# Designing a nanobody against ParE

The target is the plasmid stabilization protein ParE from an unclassified Hyphomonas. The binding site is mostly helical, with contributions from a strand and loops, and mixes hydrophobic and charged side chains.

Target sequence: MILRLTPAAEHDLRRIFNEGVRLFGEAQARRYVEQIGKALRFVGDFPEAVRLREEFYRPVRVHRAGAHVIIFDIVGDEVIVIRIRHGHEDWSTD

Starting nanobody sequence: QVQLVETGGGLVQAGGSLRLSCAASGRTIINYAMAWFRQAPGTEREFVALIDWEDDTYYADSVKGRFVISRDNDKNMAYLQMNSLKSEDTAIYYCGAVLRRRLGGGRNYGRFDYWGQGTQVTVSS

Structure prediction before any mutation:
């Protein structure tokens, strides 16, 4: 397994942390990002536990992590995290 | 080679509890991730819960807070405690296992190598 985040996904994670600090303080933001980190490890280690969703313009796998979803795909021997979006955002075009 | 046998299924009323057991033989499970999946008629097999070789646990959102996965390496067993059961939990439940080292070795990442035959859980209203 090789887990990789796209530059967009890395920026998504930074946004999540910065928003969390602003709204809830640094300690709570760190705990939340750690929760997402555990979910990232899960999808990296067990990507086939998450079903492929074909209802979008391209097939992707979607795993919920708190209020966010991890959008990823398996490409070759890598797990590619495409985006980490809030659960109610429109990510159908990503 | 690991062989897996599920037990503990049955008929239970909504709100009730069941404990599923997965007996492993052939090899110790100490270096395996153990997982439960389920499949209702007309659906794809879906992930329920996983416990890895470091005892970290993961749950599907639909069961989080209600189900508890555990393992006993000395008895070579994995368990799924199912509480607050709902009619939507009705399915055949399968125990699966994946060897730790396969996660680093190319195209077999996260693939479950071994499966049991399944045990039926039926939740009546």
């Amino acid at each position: 397994m090789i887990l990789r985040l796209t530059p967009a996904a890395e920026h998504d994670l930074r946004r999540i942390f910065n928003e969390g600090v602003r709204l809830f303080g640094e300690a709570q933001a760190r705990r939340y990002v750690e929760q997402i980190g555990k979910a990232l490890r899960f999808v990296g280690d067990f990507p086939e536990a998450v079903r492929l969703r074909e209802e979008f313009y391209r097939p992707v796998r979607v795993h919920r992590a708190g209020a966010h979803v991890i959008i990823f795909d398996i490409v070759g021997d890598e797990v590619i995290v495409i985006r980490i979006r809030h659960g109610h955002e429109d990510w159908s075009t990503d | 080679q690991v062989q897996l046998v599920e037990t503990g299924g049955g008929l239970v009323q909504a709100g009730g509890s069941l404990r599923l057991s997965c007996a492993a033989s052939g090899r110790t499970i100490i270096n395996y991730a153990m997982a439960w999946f389920r499949q209702a008629p007309g659906t794809e097999r879906e992930f329920v819960a996983l416990i890895d070789w470091e005892d970290d646990t993961y749950y599907a959102d639909s069961v989080k807070g209600r189900f508890v996965i555990s393992r006993d390496n000395d008895k070579n067993m994995a368990y799924l405690q199912m509480n607050s059961l709902k009619s939507e939990d009705t399915a055949i439940y399968y125990c699966g296992a994946v060897l730790r080292r396969r996660l680093g070795g190319g195209r077999n990442y996260g693939r479950f190598d071994y499966w049991g035959q399944g045990t039926q859980v039926t939740v009546s209203s």

On ParE, the site comprises Lys38, Ala39, Arg41, Phe42, Asp45 and Ala49 in helices, His63 and Arg64 on a strand, and Met1 and Phe46 in loops. Nanobody numbering is sequential and follows no antibody scheme. Every structure here is a prediction, and every judgment about binding is computed rather than measured.

Each variant is made from and compared with the template, the best design so far.

## 1. D52Y, E54D and N108H

How does the starting nanobody respond to D52Y and E54D in CDR2, with N108H in CDR3?

It is predicted to bind better, and this variant becomes the template. Binder Asp52 only rested against target Phe46, whereas the larger Tyr52 also lies against target Arg41 and hydrogen-bonds to Asp45. Removing a negative charge near that acidic residue may help too. Binder Asp54 forms a salt bridge with target Arg41 that Glu54 lacked, while position 108 still has no steady partner. No single mutation can be credited.

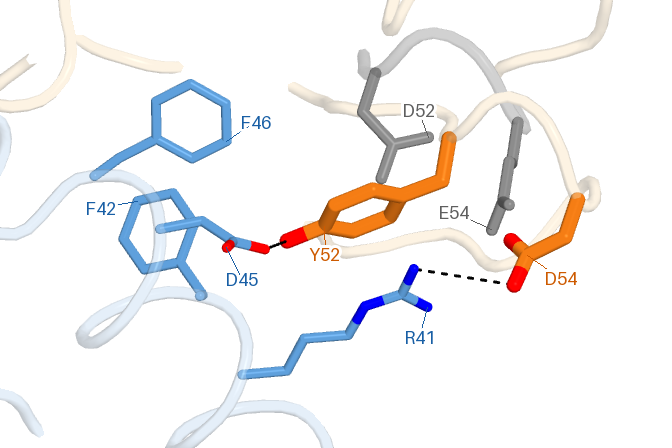
D52Y and E54D, with old side chains in gray, new ones in orange, and target Arg41, Phe42, Asp45 and Phe46 in blue. Only one of the repeated predictions is pictured each time, with dashes for its possible hydrogen bonds; the description keeps to bonds found in a majority of the models.

## 2. Y52I, G105Y and Y109G

What happens when Y52I in CDR2 joins G105Y and Y109G in CDR3?

The variant ranks far worse and cannot be placed reliably on ParE. Isoleucine cannot make Tyr52's hydrogen bond, and glycine removes the ring with which binder Tyr109 meets target Met1, Glu48 and Ile74. Binder Gly105, which only grazes Met1, also becomes bulky. Any of these could contribute.

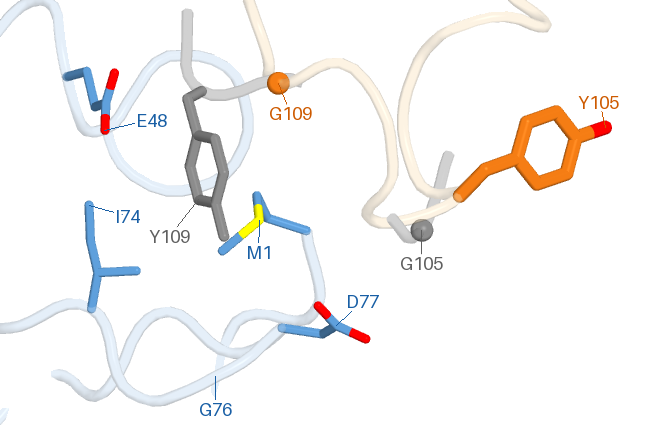
Y109G and G105Y overlaid on the template's pose, with target Met1, Glu48, Ile74, Gly76 and Asp77.

## 3. Y52E, Y58L and Y109N

What comes of replacing three binder tyrosines through Y52E, Y58L and Y109N?

The combination is predicted to be highly damaging, leaving no trustworthy binding orientation. In the template's CDR2, Tyr58 lies against target Lys38, Ala39, Phe42 and His63. Beyond the loss of three rings, Glu52 would bring a negative charge near target Asp45, a possible source of repulsion.

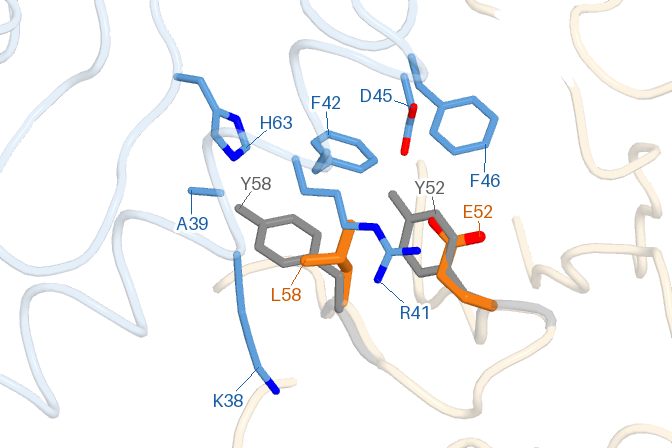
Y58L and Y52E overlaid on the template's pose, with target Lys38, Phe42, Asp45, Phe46 and His63.

## 4. Y52D, D56N and F112G

How do Y52D and D56N in CDR2 fare alongside F112G in CDR3?

They are predicted to destabilize the complex greatly, and no dependable model of it emerges. Position 52 reverts to aspartate, Asn56 lacks the charge for Asp56's salt bridges to target Lys38 and Arg41, and Gly112 offers no ring to target Phe46. Both electrostatics and packing probably suffer.

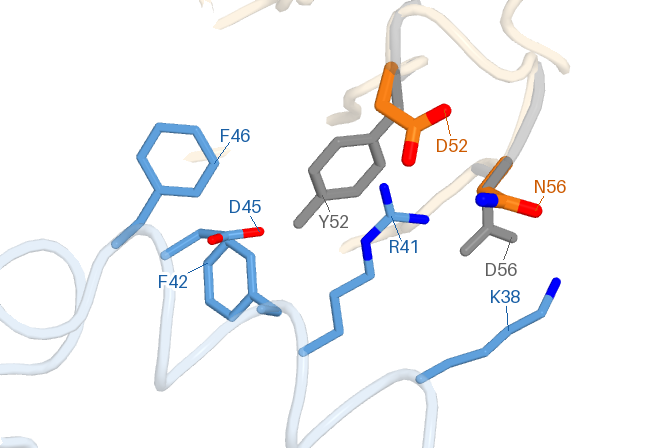
Y52D and D56N overlaid on the template's pose, with target Lys38, Arg41, Asp45 and Phe46.

## 5. F112G

What does F112G do alone?

This variant ranks worse. Binder Phe112 sits against target Phe46, whereas glycine makes no lasting contact. Binder Tyr52 and Leu103 also lose Phe46, and binder Leu50 loses target Phe42, suggesting that the ring supports a wider hydrophobic cluster.

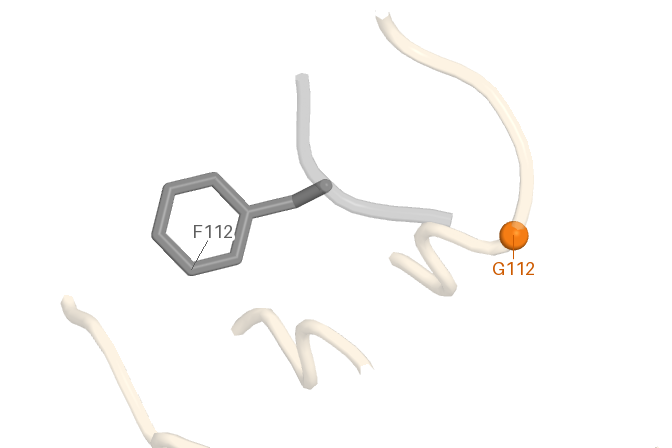
F112G, with the old binder overlaid on the new pose and no target residue near enough to draw.

## 6. L50Y, T57D and Y58V

Where do the CDR2 mutations L50Y, T57D and Y58V leave the design?

It is predicted to bind far worse, with its placement uncertain. Binder Leu50 fits against target Phe42 and Phe46, where tyrosine may be too large. Position 57, at the fringe of target Lys38, gains a charge, while Val58 cannot hydrogen-bond to target His63. This variant does not separate their effects.

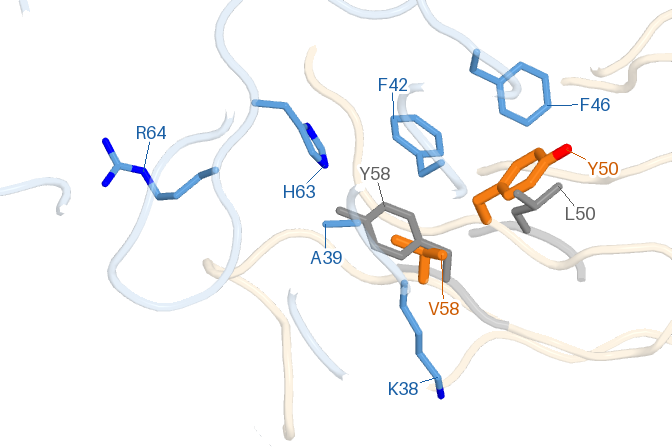
Y58V and L50Y with target Lys38, Ala39, Phe42, Phe46 and His63.

## 7. Y58M, G110L and F112T

What is the effect of Y58M in CDR2 with G110L and F112T in CDR3?

The result ranks far worse and has no convincing docked arrangement. Binder Gly110 skims target Asp45, Phe46 and Pro47, so leucine might crowd them or distort the loop. Small, polar Thr112 may also cover Phe46 poorly. The part played by binder Met58 is unclear.

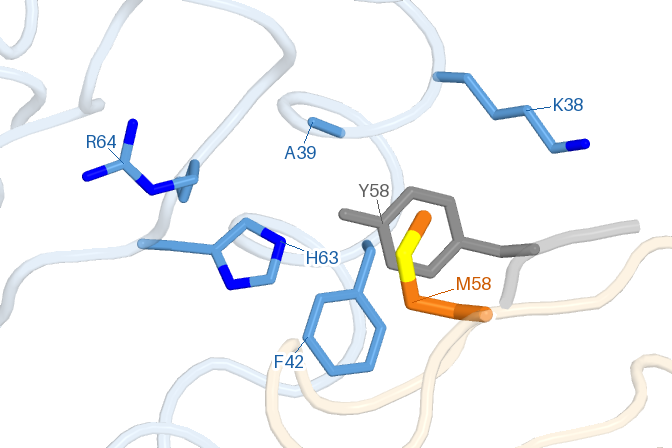
Y58M with target Lys38, Ala39, Phe42, His63 and Arg64.

## 8. L50R, L103Y and Y109H

How does the template take L50R in CDR2 plus L103Y and Y109H in CDR3?

Predicted binding is far worse, and the new contacts cannot be read reliably. Arg50 would put a charge against target Phe42 and Phe46, which is plausibly costly. The other mutations enlarge binder Leu103, another partner of Phe46, and shrink the ring facing target Glu48 and Ile74.

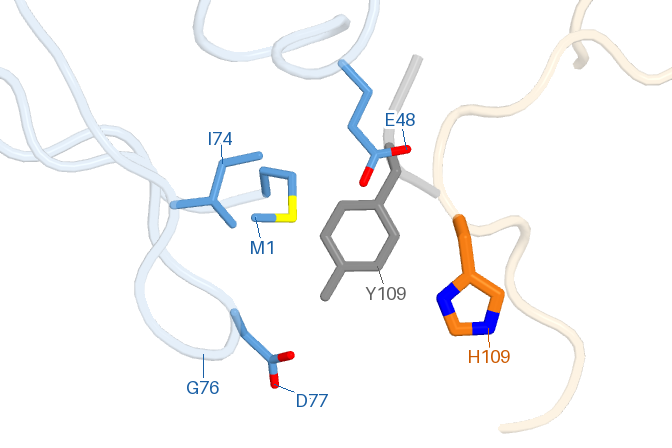
Y109H overlaid on the template's pose, with target Met1, Glu48, Ile74 and Gly76.

## 9. Y52V

What follows from Y52V as the only mutation?

It is predicted to be severely damaging, enough by itself to leave the binding mode unresolved. Valine is short and has no hydroxyl, so it probably cannot span target Arg41 and Phe46, and its side chain cannot hydrogen-bond to Asp45. Losing Tyr52 could therefore explain much of variants 2 to 4.

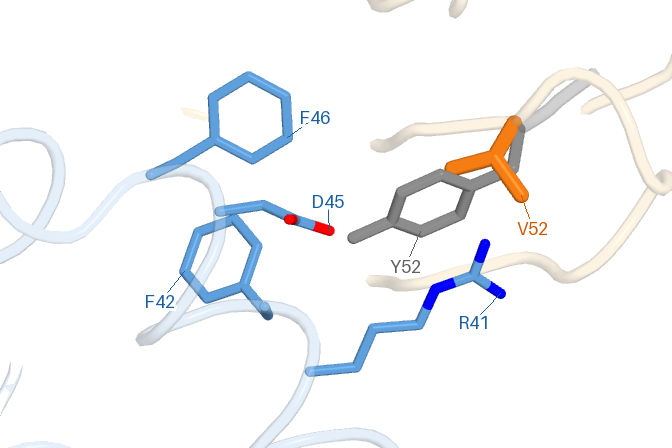
Y52V overlaid on the template's pose, with target Arg41, Phe42, Asp45 and Phe46.

## 10. V98H

How does V98H, near the start of CDR3, affect the complex?

The mutation is predicted to stabilize it, and this variant is the new template. Both valine and histidine touch target Phe46, but a flat imidazole ring may suit that aromatic partner better. Other CDR3 contacts shift as well: binder His108 gains target Ile2 and Asp77, binder Tyr109 trades target Met1 for Pro47, and binder Leu103 leaves Phe46. Part of the benefit may thus be indirect.

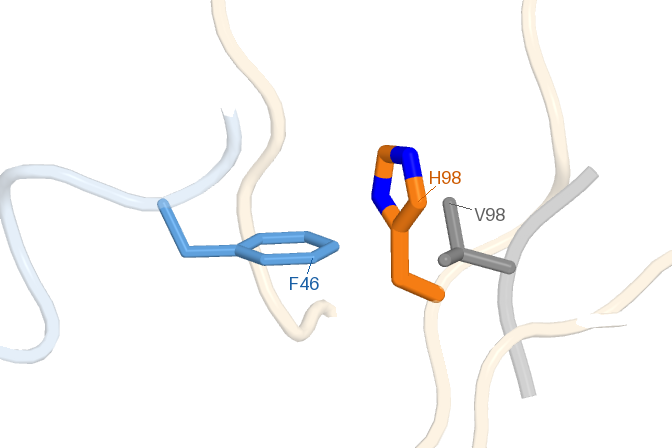
V98H with target Phe46.

## 11. Y52N

What happens when Y52N puts a small amide in CDR2?

The variant ranks far worse, with no well-defined position on ParE. In this template, Tyr52 lies against target Arg41, Asp45 and Phe46. Asparagine can donate a hydrogen bond, but it probably lacks the reach and broad surface of tyrosine.

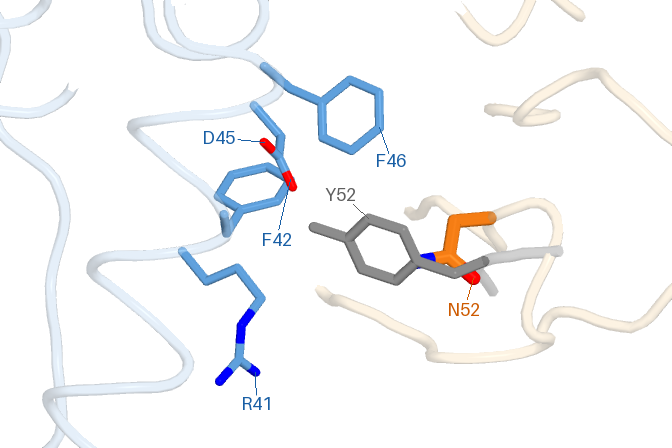
Y52N with target Arg41, Phe42, Asp45 and Phe46.

## 12. L50I, H98L and Y109L

How do the aliphatic replacements L50I, H98L and Y109L perform?

Together they are predicted to destabilize the complex sharply. Binder Ile50 keeps target Phe46 but loses Phe42, while binder Leu98 still meets Phe46. Binder Leu109 touches target Glu48 without tyrosine's hydrogen bond and no longer reaches Pro47 or Ile74. Binder His108 loses its partners too. Shape seems to matter here beyond simple hydrophobicity.

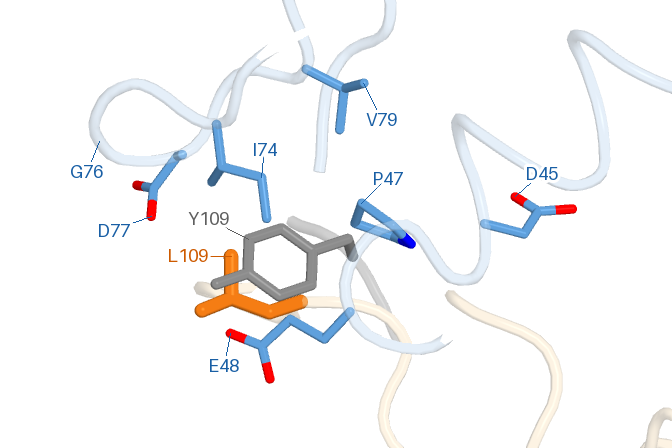
Y109L with target Pro47, Glu48, Ile74 and Asp77.

## 13. Y52Q

What does the longer amide introduced by Y52Q do?

It is predicted to make binding far worse, and the complex is not modelled with confidence. Glutamine reaches farther than asparagine but still offers no ring to target Arg41 and Phe46. The single replacements of binder Tyr52 suggest that its combination of ring and hydroxyl is what fits.

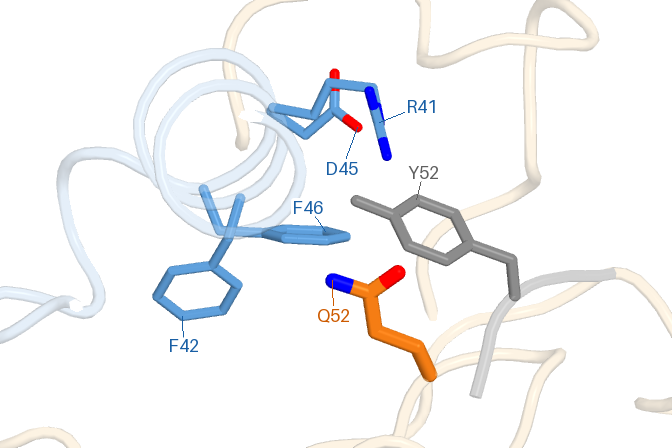
Y52Q with target Arg41, Phe42, Asp45 and Phe46.

## 14. G106S, R107H and F112L

Where does a CDR3 carrying G106S, R107H and F112L rank?

It ranks far worse. Binder Gly106 and Arg107 only brushed target Asp77; now Ser106 has no stable partner and His107 meets target Met1. Binder Leu112 retains target Phe46, yet binder Tyr52 loses it and binder Leu50 loses target Phe42. F112G caused those same losses, hinting that phenylalanine organizes this cluster.

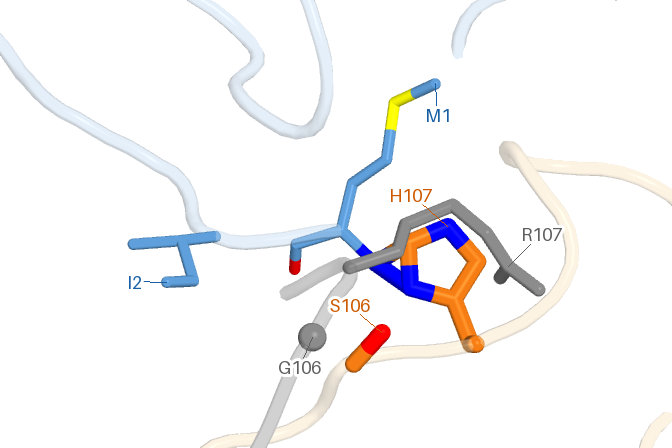
R107H and G106S, with the old binder overlaid on the new pose beside target Met1 and Ile2.

## 15. Y52M, G110S and R111Y

What results from Y52M in CDR2 with G110S and R111Y in CDR3?

The set is predicted to be very damaging and yields no credible binding geometry. Removing Tyr52 may be explanation enough. In addition, Tyr111 cannot replace binder Arg111's salt bridge to target Glu48, and serine might disturb the backbone hydrogen bond between binder Gly110 and target Asp45.

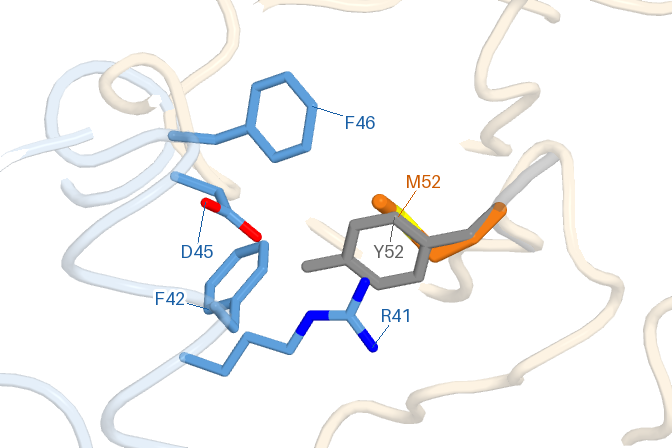
Y52M overlaid on the template's pose, with target Arg41, Phe42, Asp45 and Phe46.

## 16. G106L, Y109N and F112Y

How does the design respond to G106L, Y109N and F112Y, all in CDR3?

It is expected to bind far worse, and its orientation is left in doubt. Leucine may restrict the loop, Asn109 offers less surface to target Pro47, Glu48 and Ile74, and Tyr112 adds a hydroxyl near target Phe46. The contacts cannot show which matters most.

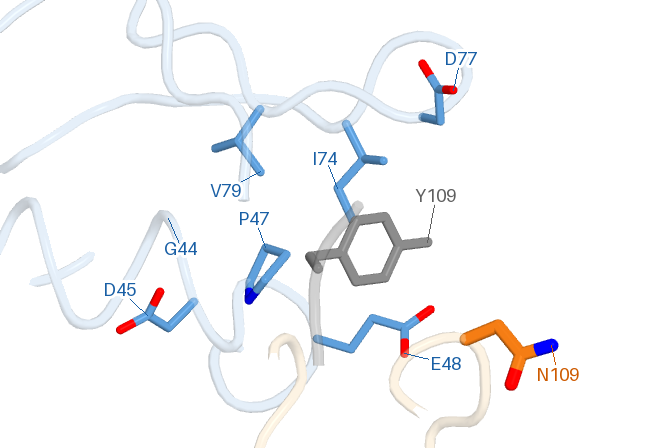
Y109N overlaid on the template's pose, with target Pro47, Glu48, Ile74 and Asp77.

## 17. Y58V

What does Y58V in CDR2 do by itself?

It is predicted to be tolerated, ranking about the same, so the template stays. Binder Val58 keeps target Phe42 but gives up Lys38, Ala39 and His63, and binder Asp56 loses its salt bridge to Lys38. New contacts may compensate: binder Ala33 and Phe47 meet target Phe46 and Ala49 respectively, and binder Asp61 pairs with target Arg64. This points toward L50Y or T57D as the trouble in variant 6.

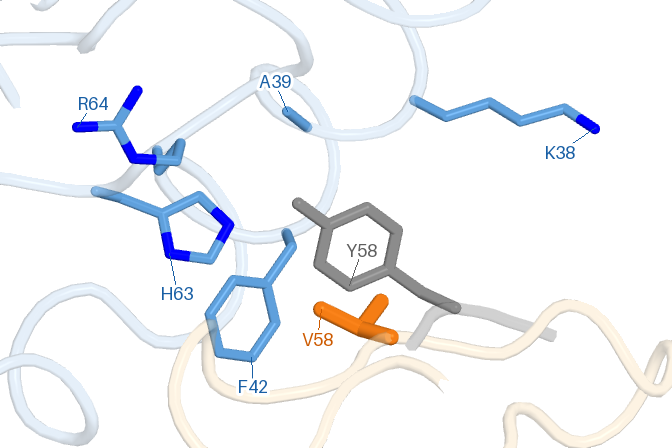
Y58V with target Lys38, Ala39, Phe42, His63 and Arg64.

## 18. D55G, Y58Q and Y109T

What comes of D55G and Y58Q in CDR2 with Y109T in CDR3?

The combination is predicted to be advantageous and becomes the template. Like tyrosine, binder Gln58 touches target Ala39 and Phe42 and hydrogen-bonds to His63. Binder Tyr52 gains a hydrogen bond to Phe42's backbone, while binder Phe47 and Asp56 settle against target Ala49 and Lys38 respectively. Position 55 has no steady contact before or after.

Binder Thr109 and His108 disengage, and binder Arg111 loses its salt bridge to target Glu48. A closer CDR2 fit may outweigh these losses, though no mutation's share is isolated.

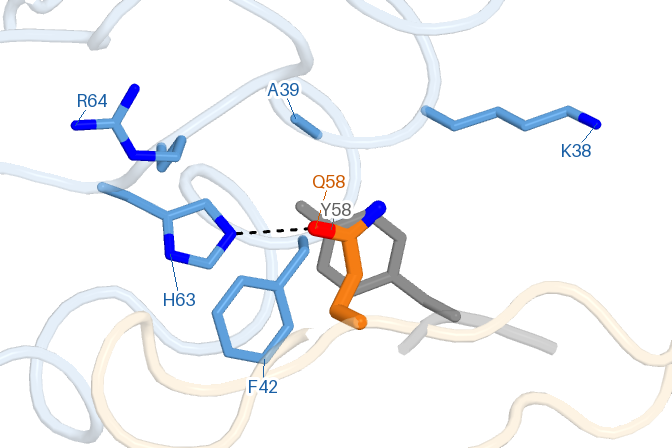
Y58Q with target Lys38, Ala39, Phe42, His63 and Arg64.

## What ParE wants from a binder

Variant 18 is the best overall and ranks far better than the start. It carries D52Y, E54D, D55G, Y58Q, V98H, N108H and Y109T.

Final sequence: QVQLVETGGGLVQAGGSLRLSCAASGRTIINYAMAWFRQAPGTEREFVALIYWDGDTQYADSVKGRFVISRDNDKNMAYLQMNSLKSEDTAIYYCGAHLRRRLGGGRHTGRFDYWGQGTQVTVSS

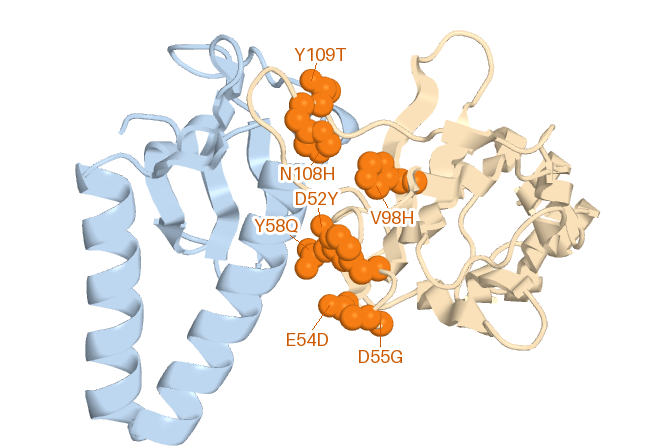
The final complex, with ParE in pale blue, the nanobody in pale orange and side chains that differ from the start as orange spheres.

The predictions favor a binder that encloses target Phe42 and Phe46, using leucine at position 50 and the rings of Tyr52, His98 and Phe112. Framework Phe37 and Phe47 extend this cover to target Ala49. Around that core, the favored design pairs binder Asp54 and Asp56 with target Arg41, Asp56 also with target Lys38, and binder Asp61 with target Arg64.

Binder position 58 is more permissive, since tyrosine, valine and glutamine all maintain contact with target Phe42. Binder Tyr109 is dispensable, at least alongside D55G and Y58Q.

The predictions most clearly disfavor replacing binder Tyr52 or stripping away Phe112's side chain. On the weaker evidence of combined mutations, they also discourage changing Leu50 or enlarging Gly110.